The target is a DUF4258 domain-containing protein from Cyanophyceae.

Target sequence: MTQHLSDYQNRSIRLSKERLAHILEHPEMVELASQIAKVLQEPQVVRQSSSDRRVQLYYCYYEQSMVGAKWLCVVVKHLPDDALIITAYLTDKIKQGVDLWQNQ

Starting nanobody binder, numbered sequentially along the chain: QVQLVESGGGSVQAGGSLRLSCAASGKLYDDFTVGWFRQAPGKEREGVAALDVDDGRTYYADSVKGRFTVSLDNAKNTVYLQMNSLKPEDTALYYCAAFPIPMLPGLLAEDADYWGQGTQVTVSA

Predicted complex (target, then binder):
Amino acid sequence: MTQHLSDYQNRSIRLSKERLAHILEHPEMVELASQIAKVLQEPQVVRQSSSDRRVQLYYCYYEQSMVGAKWLCVVVKHLPDDALIITAYLTDKIKQGVDLWQNQ
Amino acid sequence: QVQLVESGGGSVQAGGSLRLSCAASGKLYDDFTVGWFRQAPGKEREGVAALDVDDGRTYYADSVKGRFTVSLDNAKNTVYLQMNSLKPEDTALYYCAAFPIPMLPGLLAEDADYWGQGTQVTVSA
Repeated sequence: MTQHLSDYQNRSIRLSKERLAHILEHPEMVELASQIAKVLQEPQVVRQSSSDRRVQLYYCYYEQSMVGAKWLCVVVKHLPDDALIITAYLTDKIKQGVDLWQNQ
Repeated sequence: QVQLVESGGGSVQAGGSLRLSCAASGKLYDDFTVGWFRQAPGKEREGVAALDVDDGRTYYADSVKGRFTVSLDNAKNTVYLQMNSLKPEDTALYYCAAFPIPMLPGLLAEDADYWGQGTQVTVSA
């Protein structure tokens, strides 16, 4: 069953069962999967990927994840009539790219 | 633009080892993922292993965990797949692929922008 989530600009973002299952293959993501919606709705940083301008990286910082303080990155591919979550993961750094959004 | 060329395939008896190489020509951005896929006759292509070019994070399919290792040589712009303890079920055409997105579980062959030609691995019982 595909979920439809909203981002900070009220765009509809799809999360398929297959993509969610792949995200949850990382144990540290199991307790953070519920936060994917919040990262899309209230990102601290959104960056456009340097390697593919259709790809946007939504970030929120979490000080007390299962693996310590990390950024939660949700990777979204925006197409002309569609947008979908490709993956989500924890990372120590924000990747380089064009800043599309910053929230204080 | 990136071109990918695989090498190192061949025939080996069960229990043997092979090392595949994926040489990239052109720019591998640091937010690329490089992955290895395989396809046996009559089966769908499946992901085997992948590596995030920037931070070196890796992924392995359950069927190859502990036997296969993926690595990157930045100086040579080459990704390797070390295959140990090979089994007849590992027989397949192996492809290298590049994704202009961070890799982790959830990546699919359909997300790859660049593919190599494939190199055959045959494991005899």

All structures, and all gains, losses and neutral effects, are computational estimates rather than measurements.

## Candidate 1: position 106

Threonine in place of the binder's Gly106, in CDR3, should tighten binding. Glycine only grazes the target's His22, whereas threonine rests against it and hydrogen-bonds to Glu25. The binder's Met103 also gains contact with target Ile86. A small polar side chain appears to fill unused space, and this candidate becomes the parent sequence.

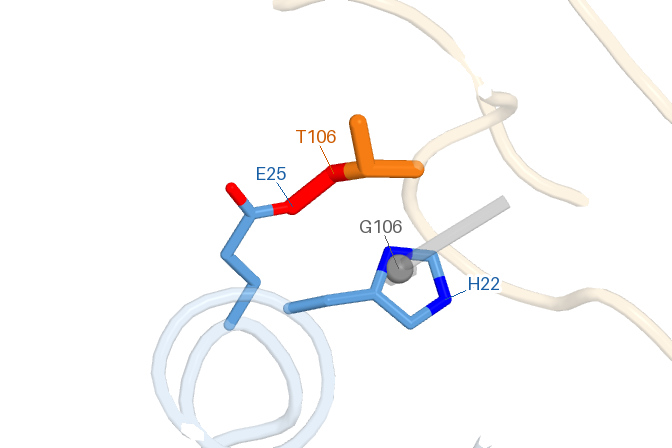
Threonine (orange) in place of Gly106 (gray, old binder overlaid on the new pose), with target His22 and Glu25 (blue). Each close-up shows one of several predicted models, with close polar atoms joined by dashes; the discussion ignores those that don't recur across predictions.

## Candidate 2: position 100

With threonine in place of Pro100 in CDR3, predicted affinity matches that of the parent sequence, which is retained. Packing against the target's Ser51 and Asp52 disappears, but the backbone hydrogen bond to Ser51 survives, suggesting that the proline ring is dispensable.

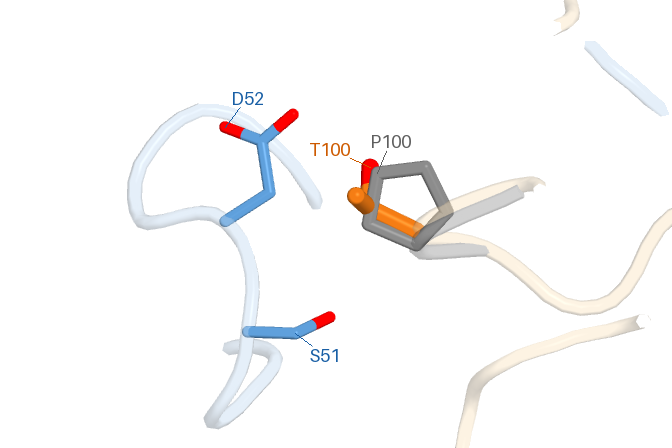
Threonine in place of Pro100, with target Ser51 and Asp52.

## Candidate 3: position 102

The computed verdict on leucine in place of Pro102 in CDR3 is strongly detrimental. Proline nestles against the target's Leu57, Tyr89 and Lys95, while the variant has no reliable pose. Leucine is also hydrophobic, so proline's compact shape or backbone restraint probably matters. The substitution is dropped.

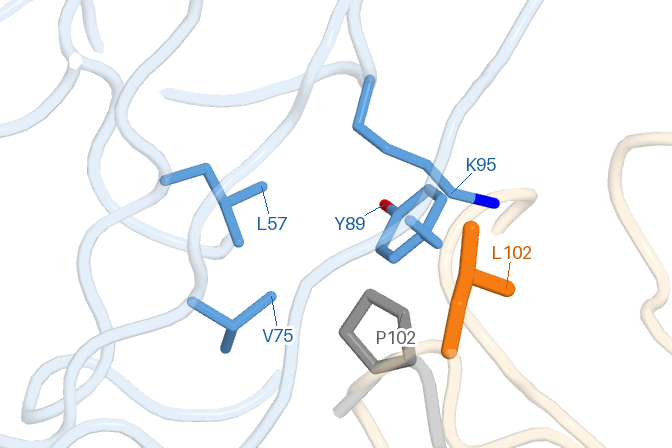
Leucine in place of Pro102, with target Leu57, Val75, Tyr89 and Lys95.

## Candidate 4: position 100

The variant with valine in place of Pro100 is a weaker predicted binder than the parent sequence and is discarded. It cannot be placed with confidence, so contacts offer no explanation. Similarly shaped threonine is tolerated, perhaps because its hydroxyl better suits the target's polar Ser51 and Asp52.

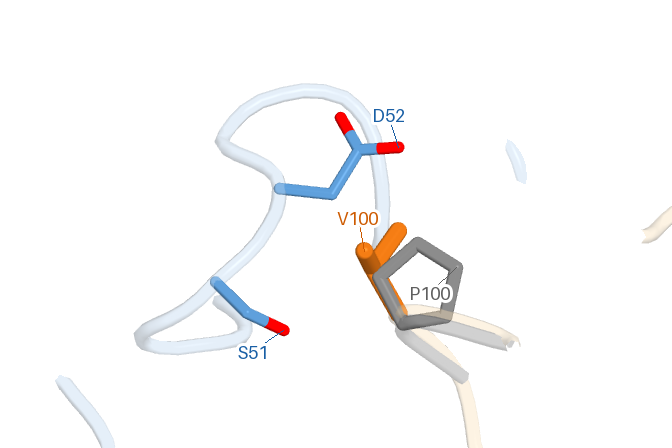
Valine in place of Pro100, with target Ser51 and Asp52.

## Candidate 5: positions 30, 54 and 57

Introducing serine in place of both Asp30 (CDR1) and Asp54 (CDR2), with leucine in place of Arg57 (CDR2), should weaken binding greatly. In the parent sequence, Asp30 contacts the target's Lys95 and Gln96, Asp54 forms salt bridges with Lys93 and Lys95, and Arg57 lies against Tyr89. No dependable pose emerges. Losing acids beside the lysines is a plausible but unisolated cause, and none of the three is kept.

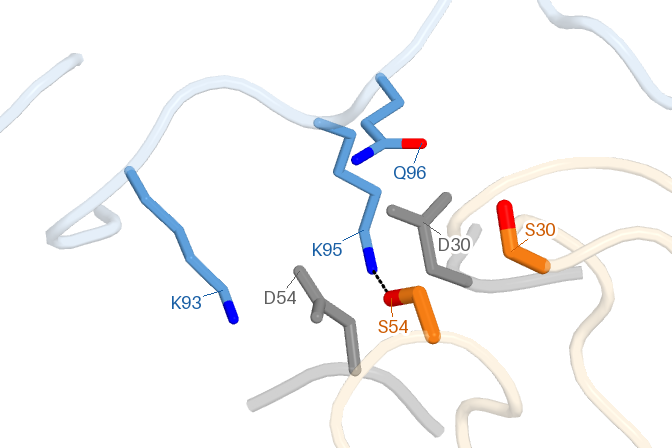
Serine in place of Asp54 and Asp30, with target Lys93, Lys95 and Gln96.

## Candidate 6: positions 100, 103 and 108

With threonine in place of Pro100, valine in place of Met103 and phenylalanine in place of Leu108, all in CDR3, the binder shows a large predicted gain in affinity. Leu108 touches only Arg19 of the target helix, whereas the broad phenylalanine ring covers Glu18, Arg19 and His22. Val103 keeps methionine's contact with target Ile86 and adds a backbone hydrogen bond to Thr87, while binder Thr106 now bonds to the Ile86 backbone.

Thr100 makes only glancing contact and is neutral alone, which points toward the other two substitutions without separating them. All three enter the parent sequence.

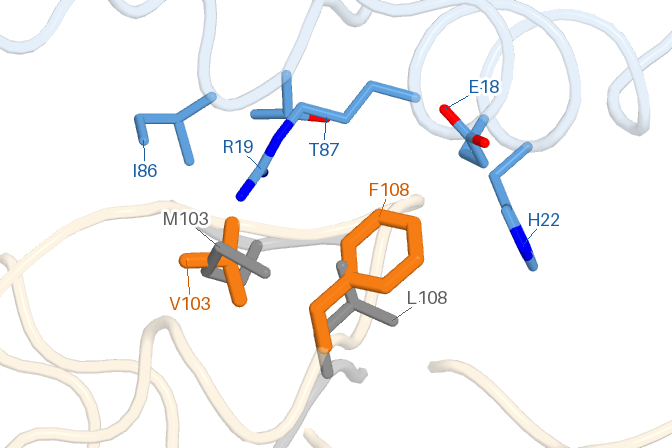
Phenylalanine in place of Leu108 and valine in place of Met103, with target Glu18, Arg19, His22, Ile86 and Thr87.

## Candidate 7: position 30

Threonine in place of Asp30 is computed to be inconsequential. Both residues merely brush the target's Lys95, so this charge seems to contribute little here. The parent sequence stands.

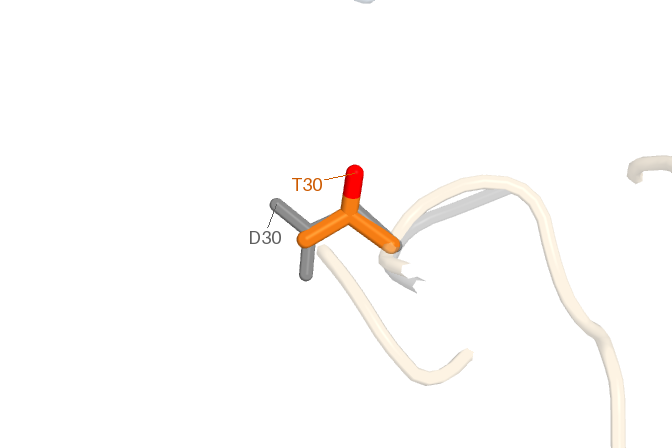
Threonine in place of Asp30, with no target residue close enough to draw.

## Candidate 8: position 102

The variant with lysine in place of Pro102 is a much weaker predicted binder and is set aside. Lysine still touches the target's Tyr89 and Lys95 but brings a positive charge close to the latter. Salt bridges from binder Asp52 to Lys95 and from Asp54 to Lys93 vanish. Repulsion probably compounds the loss of proline, which uncharged leucine also fails to replace.

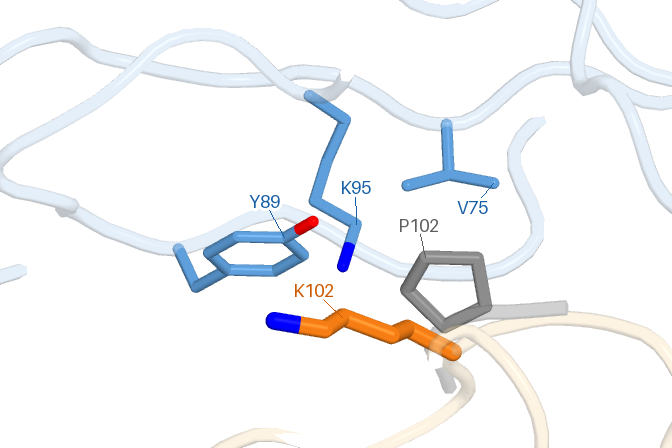
Lysine in place of Pro102, with target Val75, Tyr89 and Lys95.

## Candidate 9: positions 29, 105 and 106

Glycine in place of Tyr29 (CDR1), with phenylalanine in place of Pro105 and tyrosine in place of Thr106 (CDR3), should make binding far weaker. Position 29 loses only a faint contact with target Ser51. Phe105 extends proline's contact with His26 to Ile23 and Tyr89, but Tyr106 rests on His22 without threonine's bond to Ile86. Binder residues 103 and 104 also lose their backbone hydrogen bonds to target Thr87. The bulky rings may lift the loop off this strand, and the candidate is discarded.

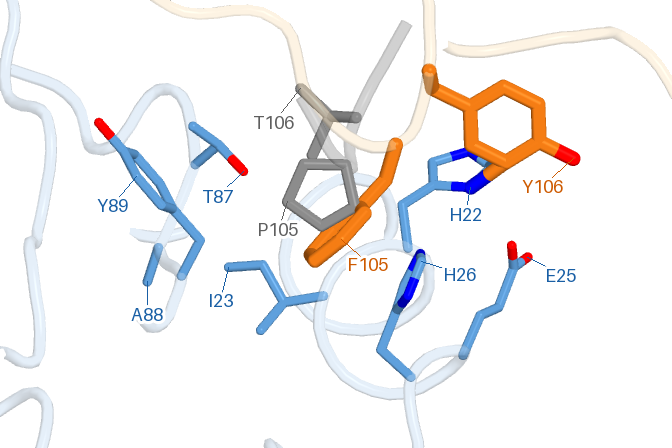
Phenylalanine in place of Pro105 and tyrosine in place of Thr106, with target residues including His22, Ile23, His26 and Tyr89.

## Candidate 10: position 29

With leucine in place of Tyr29, the binder gains predicted affinity over the parent sequence. Tyrosine scarcely reaches the target's Ser51, and leucine makes no stable contact, so the benefit appears indirect. Binder Asp31 trades hydrogen bonds to target Ser49 and Ser51 for a salt bridge with Lys95, and binder Phe32 leaves Ser51. The new charge pair may outweigh these losses. Leu29 is carried forward.

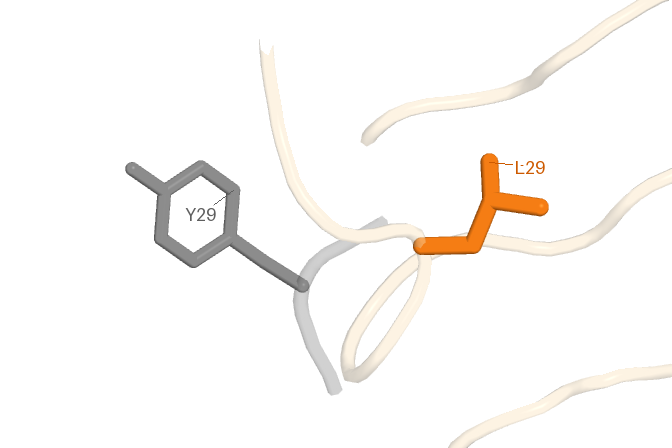
Leucine in place of Tyr29, with the old binder overlaid on the new pose and no target residue close enough to draw.

## Candidate 11: position 104

The predicted effect of glutamine in place of Leu104 in CDR3 is highly detrimental. Glutamine leans on the target's His26, but the backbone hydrogen bonds from positions 103 and 104 to target Thr87 both disappear. Leucine may help hold the loop in the shape these bonds require, and it is retained.

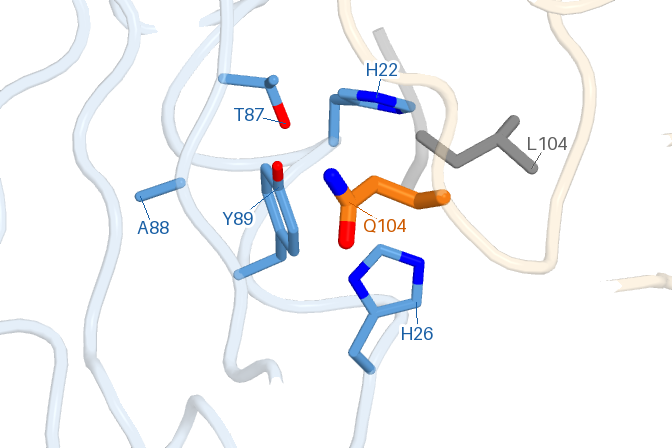
Glutamine in place of Leu104, with target residues including His26 and Thr87.

## Candidate 12: position 104

The variant with arginine in place of Leu104 is modelled as a far weaker binder and is not kept. Arginine forms a salt bridge with the target's Glu25, but its backbone bond to Thr87 is absent and the pose shifts. Binder Asp54 loses both lysine partners, and Arg57 leaves target Tyr89. As with glutamine, a new side-chain contact apparently cannot compensate for an unseated loop.

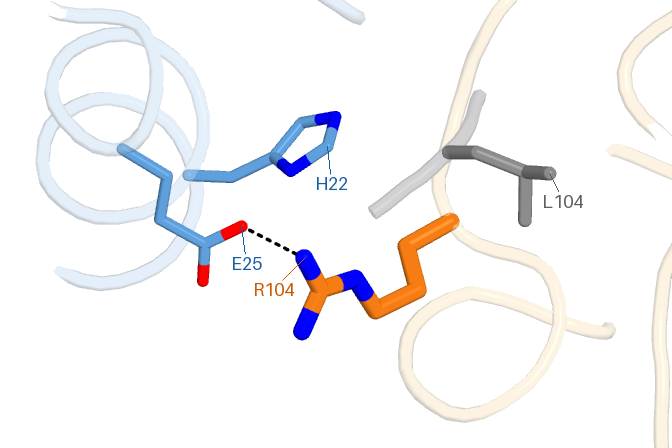
Arginine in place of Leu104, with the old binder overlaid on the new pose, beside target His22 and Glu25.

## Candidate 13: position 105

Isoleucine in place of Pro105 should sharply weaken binding. Proline sits against the target's Ile23 and His26, and the variant yields no credible pose. Hydrophobicity alone seems insufficient, perhaps because the ring also fixes a bend in CDR3. Proline stays.

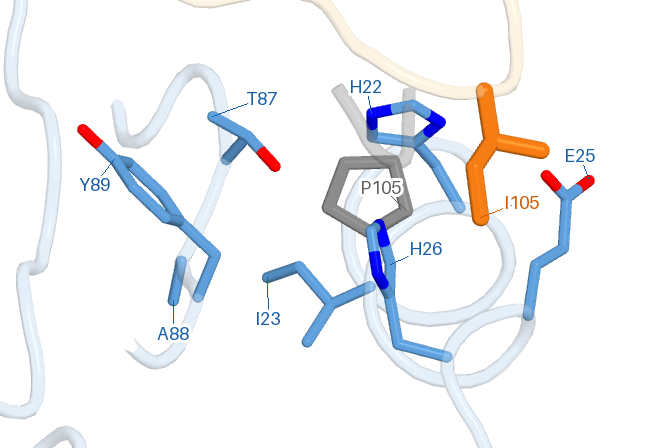
Isoleucine in place of Pro105, with target residues including Ile23 and His26.

## Candidate 14: positions 54, 100 and 106

With serine in place of Asp54, tyrosine in place of Thr100 and valine in place of Thr106, predicted affinity falls far below that of the parent sequence, which stands. Ser54 offers only hydrogen bonds to the target's Lys93 and Lys95 instead of salt bridges. Tyr100 touches Ser51 without the backbone bond. Val106 still meets His22 and Thr87 but, lacking a hydroxyl, loses the bond to Ile86. Each weakens a polar interaction, so any could contribute.

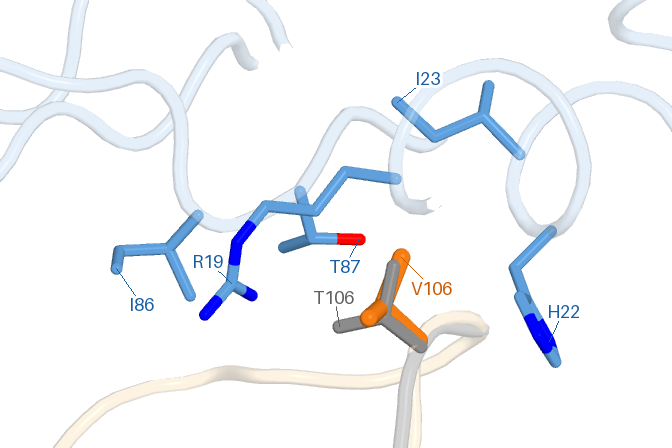
Valine in place of Thr106, with target residues including His22, Ile86 and Thr87.

## Candidate 15: positions 106, 108 and 111

The computed verdict on leucine in place of Thr106, tyrosine in place of Phe108 and glutamine in place of Asp111, all in CDR3, is strongly unfavorable. Leu106 lacks the hydrogen bond to the target's Ile86. Tyr108 hydrogen-bonds to His22 but no longer covers Glu18 or Arg19, and neutral Gln111 forfeits the salt bridge with Arg19. All three withdraw from that arginine, a possible shared cause, and none is adopted.

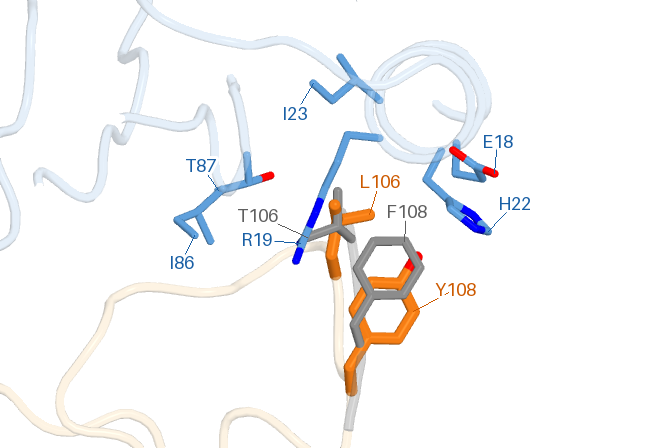
Leucine in place of Thr106 and tyrosine in place of Phe108, with target residues including Glu18, Arg19, His22 and Ile86.

## Candidate 16: position 105

The variant with methionine in place of Pro105 is expected to bind much more weakly and is dropped. Methionine touches the target's Glu25 and His26 but leaves Ile23, and binder Val103 and Leu104 lose their backbone bonds to target Thr87. This again suggests that proline shapes the loop.

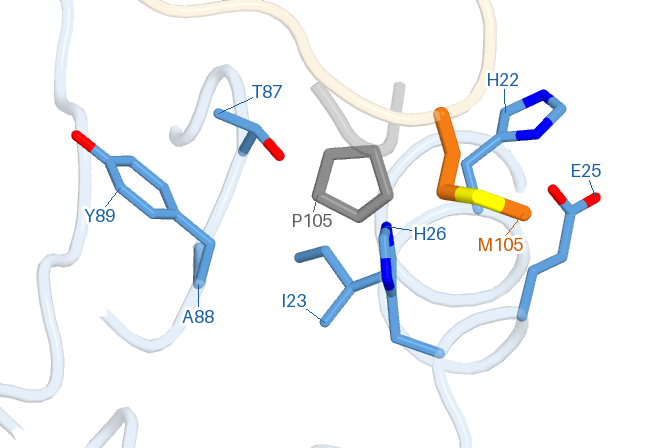
Methionine in place of Pro105, with target residues including Ile23, Glu25, His26 and Thr87.

## Candidate 17: positions 105, 106 and 110

Asparagine in place of Pro105, with valine in place of both Thr106 and Glu110 in CDR3, should make binding far weaker. These substitutions remove the proline against the target's Ile23 and His26, the hydroxyl near Ile86 and an acid paired with Arg19. No trustworthy pose results, so their shares are unresolved. The parent sequence is unchanged.

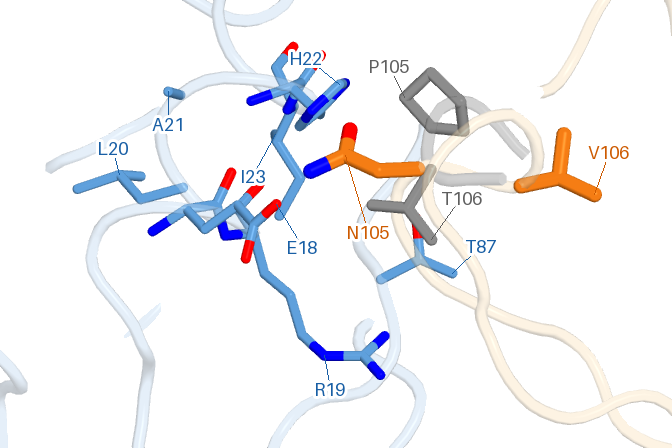
Asparagine in place of Pro105 and valine in place of Thr106, overlaid on the earlier design's pose, with target residues including Arg19, His22 and Ile23.

## Final design and target preferences

The best design is candidate 10, which differs from the start at Leu29, Thr100, Val103, Thr106 and Phe108. It is predicted to bind far better, with a confidently modelled interface.

Final sequence: QVQLVESGGGSVQAGGSLRLSCAASGKLLDDFTVGWFRQAPGKEREGVAALDVDDGRTYYADSVKGRFTVSLDNAKNTVYLQMNSLKPEDTALYYCAAFTIPVLPTLFAEDADYWGQGTQVTVSA

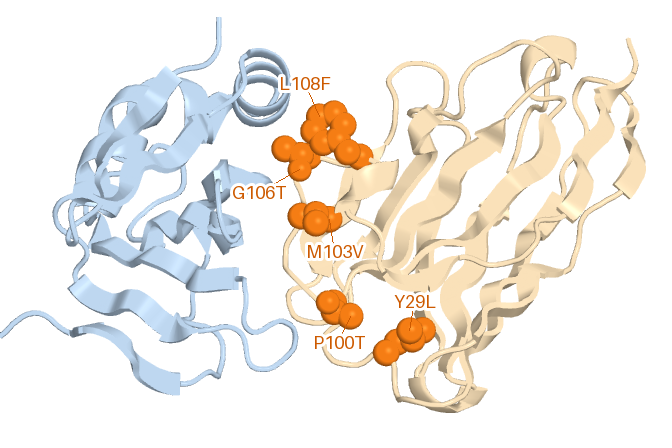
The final complex, with the target pale blue, the binder pale orange and side chains that differ from the start as orange spheres.

The predictions favor a CDR3 whose backbone, at Val103 and Leu104, hydrogen-bonds to the target's Thr87. Around this core they favor proline at 102 against target Val75, Tyr89 and Lys95, hydrophobic leucine at 104, and proline at 105 against Ile23 and His26. Small, hydroxyl-bearing threonine suits position 106, beside the Ile86 backbone, and phenylalanine at 108 covers the helix at Glu18, Arg19 and His22.

Acidic binder residues flank this region: Asp31 pairs with target Lys95, Asp54 with Lys93 and Lys95, and Glu110 and Asp111 with Arg19, although none is tested alone. Position 100 accepts proline or threonine better than valine, position 29 prefers leucine to tyrosine, and position 30 tolerates threonine.

The predictions disfavor replacing proline at 102 or 105, long polar side chains at 104, positive charge beside target Lys95, and new contacts gained at the expense of the backbone bonds to Thr87.